# A nanobody on the acidic face of inorganic pyrophosphatase

The surface our nanobody covers is crowded with aspartates and glutamates, spread across strands and loops, with a few nonpolar and aromatic side chains among them. It belongs to an inorganic pyrophosphatase from the Patescibacteria group. Every structure here is a model, and every effect on binding is computed rather than measured.

Here is the target: MEIKIFIEIPKGSRQKYELNEETGQIELDRTIYGPVYFPFEYGYIKNTLADDGDPLDALILTNEATFPGCTVLARIIGMLVMEDESGIDNKILAVPVSKINPAYSHINDISDLTDYEKNLIKEFFEVYKRMEPNKWVKVEGFADKERAIKEVEKTKNNYEKI

And here is the starting nanobody: QVQLVESGGGLVQAGGSLRLSCAASGRTFSTYSMGWFRQAQGKEREFVATILSDNGRTYYTNSVKGRFTISRDDATNTVYLQMNSLKPEDTAIYYCAARRGKRLFSAYKPRFYDYWGQGTQVTVSS

Modelled complex:
Amino acid sequence: MEIKIFIEIPKGSRQKYELNEETGQIELDRTIYGPVYFPFEYGYIKNTLADDGDPLDALILTNEATFPGCTVLARIIGMLVMEDESGIDNKILAVPVSKINPAYSHINDISDLTDYEKNLIKEFFEVYKRMEPNKWVKVEGFADKERAIKEVEKTKNNYEKI
Amino acid sequence: QVQLVESGGGLVQAGGSLRLSCAASGRTFSTYSMGWFRQAQGKEREFVATILSDNGRTYYTNSVKGRFTISRDDATNTVYLQMNSLKPEDTAIYYCAARRGKRLFSAYKPRFYDYWGQGTQVTVSS
């Protein structure tokens, strides 16, 4: 399944950017309190509504940074299963489509990631809010591509129903 | 379930001020982003202001910037809209609304709000 991901936070950033849809401008939400940086490109899947009332979040697992506001065509490979103080907060894991960047063509599912890559993602999300008052994260683990696709389809349907 | 009840509307002369209140019932009021919308006669409901649950950031439609202030008091489960320098074009039914999302993404559109008040009339005379 191919999806369009709107990048808010490029790899290596502590700056949490956000699109203001009313003005069309990228605005700084906040700087992460802790000394940690997003390990991959981070954003959301357009035209989705997750159960927490926000768009479905996604990571693009690439070593090359883009910029806040970049839209990237990607293919789903899995999902990080987690929750935070506001409830379920799963993240889709994706790579750029081969046409855009062939370096990731060998990655088709969560099982193709190294243990280091999985641990890096897990560790980042477990700690990045730790210094913020009343905020927490619990990472349950990773789910495969089939479960990630079902989550995307569910959130697309939620969006269309409103 | 969240129930929302607006109050504080009425008739006011141009240049005057009103403060709208929205009392919320519910155990998790602090987790909701809150919004004010308005609907003038014969027009669609439009965004006025929002206050986000995650960080308390506020955003306003351009026509009210500098005149209106949204605020919230989580201890009393109340959201306010202070309306200063009122103009006849501000005449509308004002609605309080709540949504679970904490991002700005959906704050401007009524379809993303799960709960709505009954509305309170604001009339600004010349």

Numbering runs sequentially along each chain and follows no antibody scheme. Each mutant is built on, and compared with, the best design so far, which we call the baseline.

## Around target Glu18 and Asn20

We begin in the binder's CDR3 with Leu104→Tyr and Phe105→Arg, which together weaken the predicted association relative to the baseline. Tyr104 keeps the backbone hydrogen bond to target Glu18 but stops packing against it. Arg105 forms salt bridges with target Glu8, Glu18 and Asp57, giving up the ring's contacts with Glu21 and Pro55. Added charge may not repay lost packing, though we cannot separate the mutations. We keep neither.

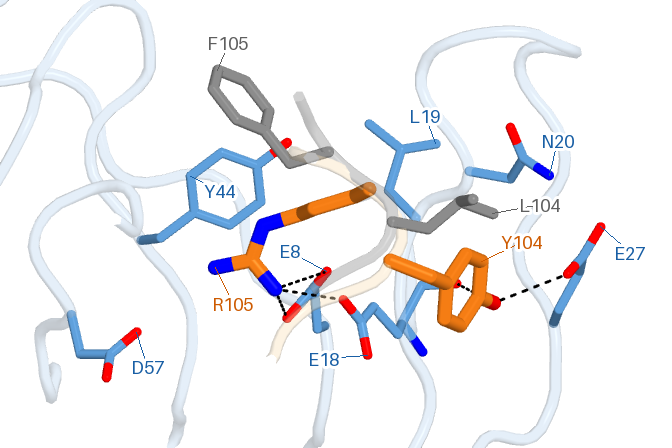
Leu104→Tyr and Phe105→Arg, with old side chains in gray, new ones in orange, and target residues including Glu8, Glu18 and Tyr44 in blue. The close-ups each come from a single predicted structure, whose polar contacts are dashed; the discussion ignores those that don't recur across predictions.

The mutant with Asn55→Arg and Leu104→Pro should bind more tightly than the baseline. In CDR2, Arg55 turns a hydrogen bond with target Asp29 into a salt bridge, although it sits near the target's positive Arg30 and Lys135. Pro104 still rests against target Glu18 but, lacking an amide hydrogen, loses the backbone bond. Either change could supply the gain, and both go forward.

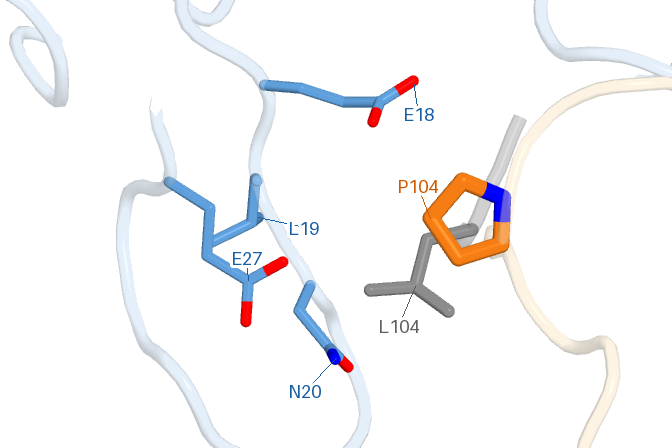
Leu104→Pro beside target Glu18, Leu19 and Asn20.

With Lys109→Arg, the binder ends up binding about as well as before in the model. Neither side chain holds a lasting contact with the target, so Lys109 stays.

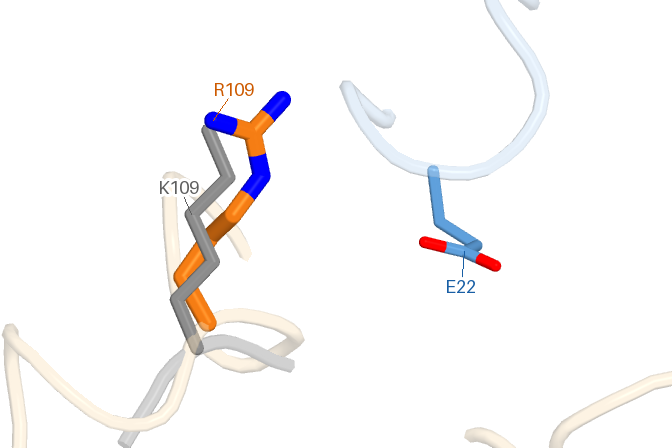
Lys109→Arg, shown with target Glu22.

Tyr108→Phe leaves the predicted association essentially unaltered. Removing the hydroxyl costs a hydrogen bond to target Asn20, while the ring lies against Glu21 and Glu22. That bond seems dispensable, or else the packing offsets it. We retain Tyr108.

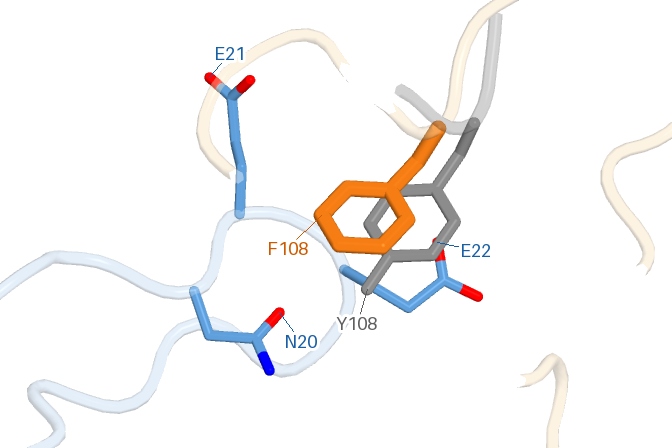
Tyr108→Phe beside target Asn20, Glu21 and Glu22.

## CDR3 around target Pro55

The Ser106→Tyr mutant is expected to hold the target more tightly than the baseline. Serine only grazes target Glu21. Tyrosine reaches target Leu49, Asp54, Pro55 and Tyr159, and hydrogen-bonds to the backbone of Thr48. The ring probably covers surface that serine is too small to use. Tyr106 joins the baseline.

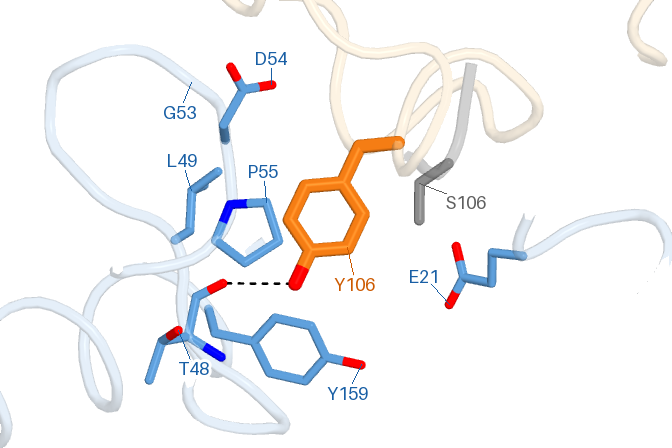
Ser106→Tyr among target Thr48, Leu49, Pro55 and Tyr159.

As for Lys102→His, predicted binding ends up about where it was. Histidine keeps the backbone hydrogen bond to target Asp54 and leans on Ser86. It loses salt bridges to target Asp84 and Glu85, but also relieves the like-charge encounter with Lys129. These effects may cancel, and Lys102 remains.

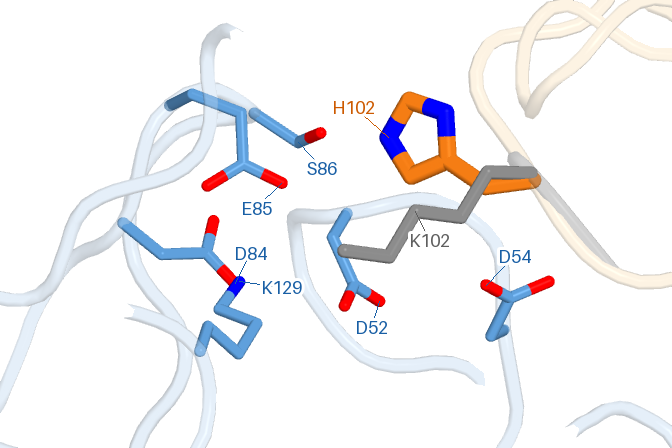
Lys102→His with target Asp54, Asp84, Glu85, Ser86 and Lys129.

Relative to the baseline, Tyr106→Phe makes no real difference to the computed association. The hydrogen bond to target Thr48 disappears while the ring's packing survives, which suggests that the ring accounts for the advantage over serine. We continue with tyrosine.

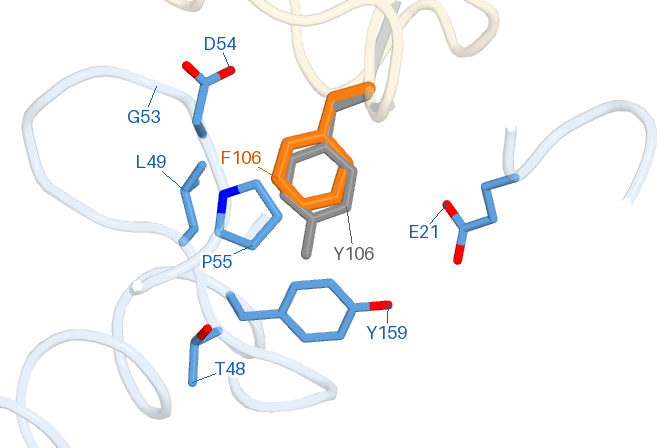
Tyr106→Phe among target Thr48, Leu49, Pro55 and Tyr159.

The Phe105→His mutant should bind more tightly, according to the model. Histidine stays against target Tyr44 and Pro55, exchanges contacts with Leu19 and Glu21 for Glu18, and adds a hydrogen bond to Glu8. A polar ring plausibly suits a site that mixes packing surface with carboxylates. Nearby, binder Lys102 settles against target Ser86, and binder Tyr106 against target Thr48. We carry His105 forward.

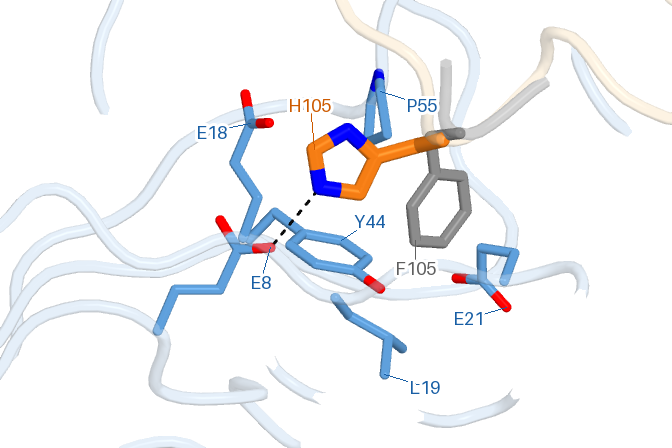
Phe105→His with target Glu8, Glu18, Tyr44 and Pro55.

## The target's Asp52 loop and the CDR2 flank

With Gly101→Asp and Lys102→His, the binder is predicted to end up binding far worse. Gly101 makes a backbone-to-backbone hydrogen bond with target Asp52. Aspartate loses it and places a negative charge beside target Asp54, which loses its salt bridge to binder Arg99 and its backbone bonds with binder residues 102 and 103. His102 also forfeits the lysine's salt bridges, but it was tolerated alone on an earlier baseline, so suspicion falls on Asp101. We drop both.

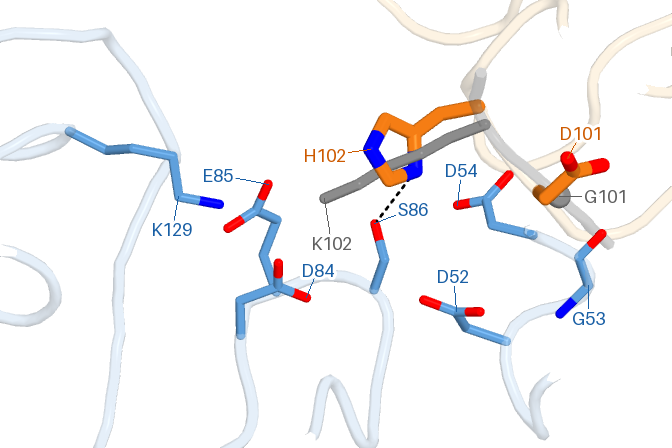
Gly101→Asp and Lys102→His with target Asp52, Gly53, Asp54 and Ser86.

Pro104→Gly does not appreciably alter the modelled association. Glycine hardly reaches target Glu18, where proline packs, so that packing appears to be worth little. Pro104 stays.

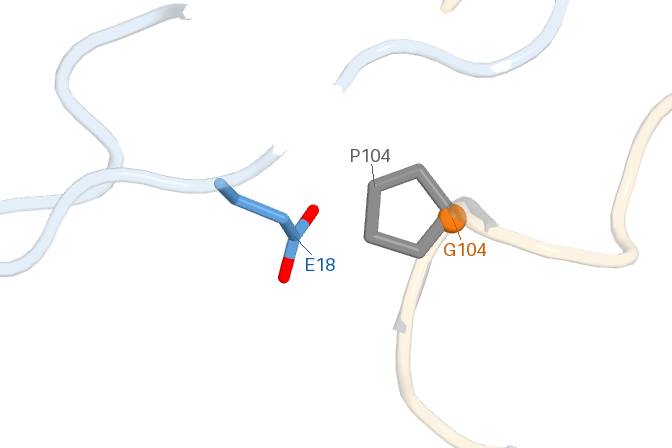
Pro104→Gly beside target Glu18.

The mutant with Asp54→Glu in the binder's own CDR2 is expected to bind as well as the baseline. The longer side chain keeps the salt bridge to target Lys135 and swaps one acidic target neighbor, Asp29, for another, Glu85. That looks like an even trade, and we keep aspartate.

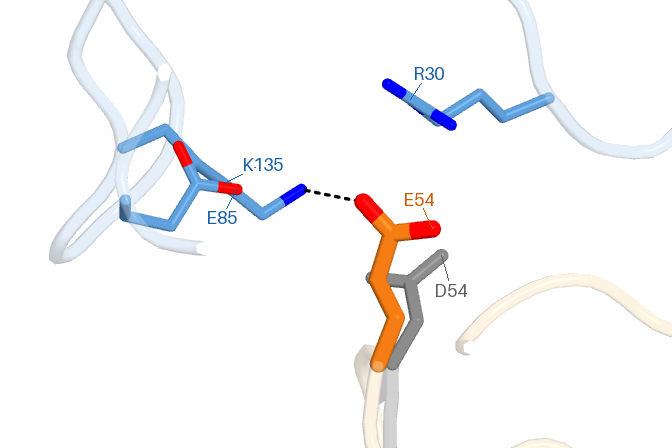
Binder Asp54→Glu with target Arg30, Glu85 and Lys135.

As for Arg57→Gly with Gly101→Tyr, computed binding ends up much worse. Gly57 gives up salt bridges to target Glu18 and Asp29. Tyr101 lies against target Leu49, Asp52 and Gly53 but loses the backbone bond. The whole binder shifts, and its Arg55 loses the bridge to target Asp29 too. With both loops disturbed, we cannot divide the blame, and the baseline stands.

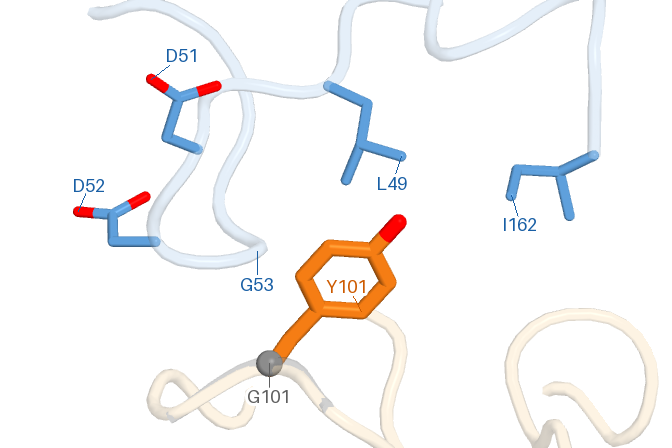
Gly101→Tyr near target Leu49, Asp52 and Gly53, with the old binder laid onto the new pose.

Tyr59→His and Gly101→Arg together greatly weaken the predicted association. Binder position 59 only skims the target in either form. Arg101 presses against target Asp52 and Asp54, but the glycine's backbone bond is gone, as are those from binder Lys102 and Arg103 to target Asp54. A side chain here seems to disturb the close backbone fit. Neither mutation is kept.

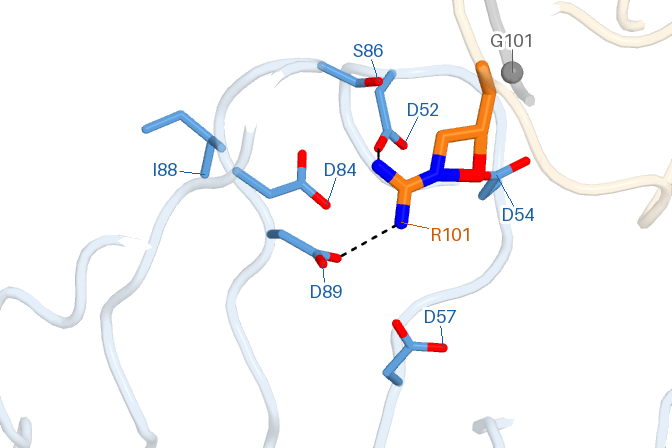
Gly101→Arg with target Asp52, Asp54, Asp57 and Asp84.

The mutant combining Arg57→Ile and Gly101→Arg should bind far less tightly than the baseline. Isoleucine cannot replace the salt bridges to target Glu18 and Asp29. Arg101 now does form a salt bridge with target Asp54, yet the same backbone bonds vanish. Matching charge apparently cannot cover these combined losses, and we discard the pair.

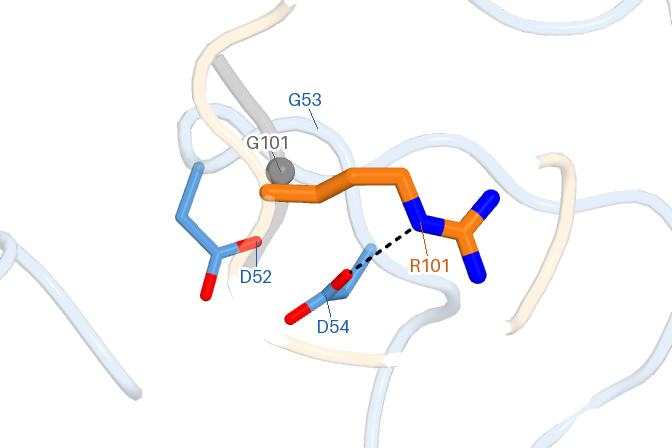
Gly101→Arg beside target Asp52, Gly53 and Asp54.

## The target's C-terminal end

With binder Asp54→Ala and Arg111→Val, predicted binding ends up worse. Alanine loses the salt bridge to target Lys135. Valine still touches target Ile162 but lacks arginine's hydrogen bonds to Tyr159 and the Ile162 backbone. Binder His105 also loses its bond to target Glu8. Any of these losses could matter, and the baseline is unchanged.

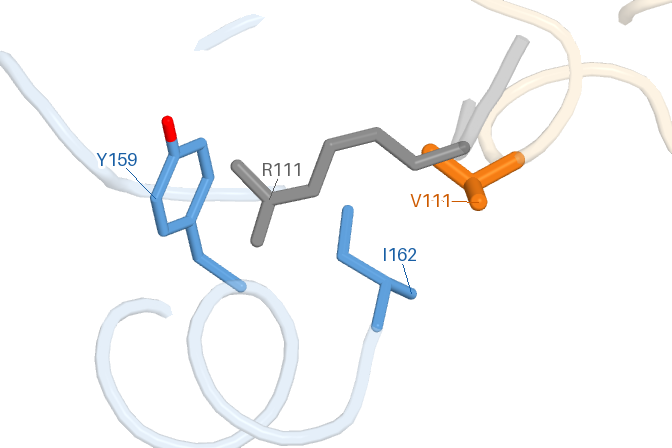
Arg111→Val beside target Tyr159 and Ile162.

Relative to the baseline, His105→Tyr with Arg111→Ile weakens the computed association. Tyr105 preserves the hydrogen bond to target Glu8 and the packing against Tyr44 and Pro55, though not against Glu18. Ile111, like valine, retains only packing with target Ile162. Losing arginine is the likelier cause, but no mutant isolates it. We keep His105 and Arg111.

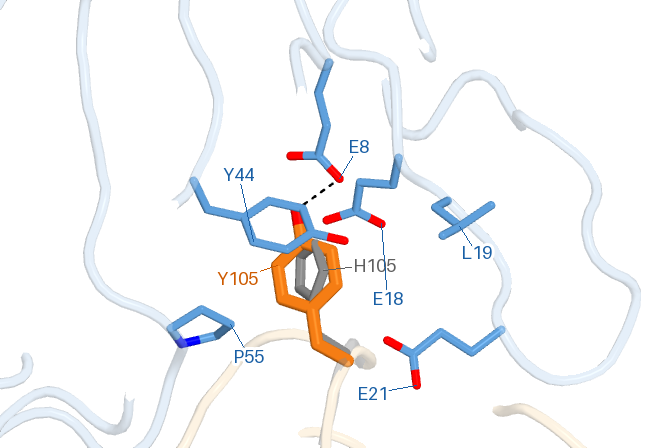
His105→Tyr with target Glu8, Glu18, Tyr44 and Pro55.

## The interface as a whole

The best design carries Asn55→Arg, Leu104→Pro, Phe105→His and Ser106→Tyr. It is predicted to bind far better than the starting nanobody, and its interface is modelled with confidence.

Here is its sequence: QVQLVESGGGLVQAGGSLRLSCAASGRTFSTYSMGWFRQAQGKEREFVATILSDRGRTYYTNSVKGRFTISRDDATNTVYLQMNSLKPEDTAIYYCAARRGKRPHYAYKPRFYDYWGQGTQVTVSS

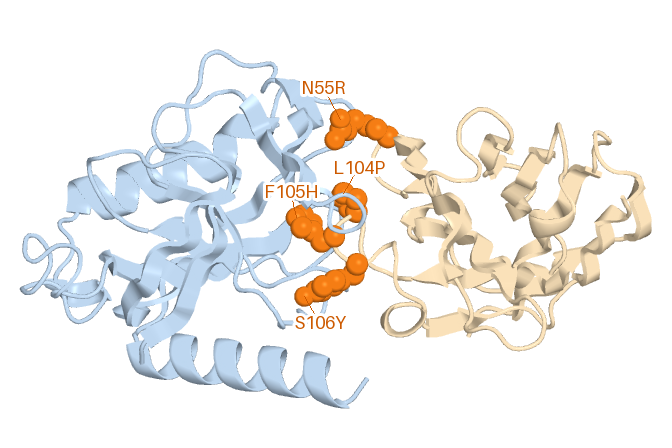
The final complex, with the target in pale blue, the binder in pale orange, and side chains that differ from the start as orange spheres.

So what does this target want? The clearest predictions favor an aromatic ring at binder position 106, against target Leu49, Pro55 and Tyr159, and histidine at binder 105, where it both packs and bonds to target Glu8. Paired mutations suggest keeping binder arginines at 55 and 57, facing target Asp29 and Glu18, and at 111, hydrogen-bonding to the target's C-terminal end. Binder positions 54, 102, 104, 108 and 109 each tolerate the single substitution tried.

The predictions also favor glycine at binder 101, probably because it lets the CDR3 backbone bond closely to target Asp52 and Asp54. Every mutant replacing it fares far worse, though each carries a second mutation. They argue for avoiding a side chain there, even a positive one, and against giving up backbone bonds or ring packing just to add charge on this acidic surface.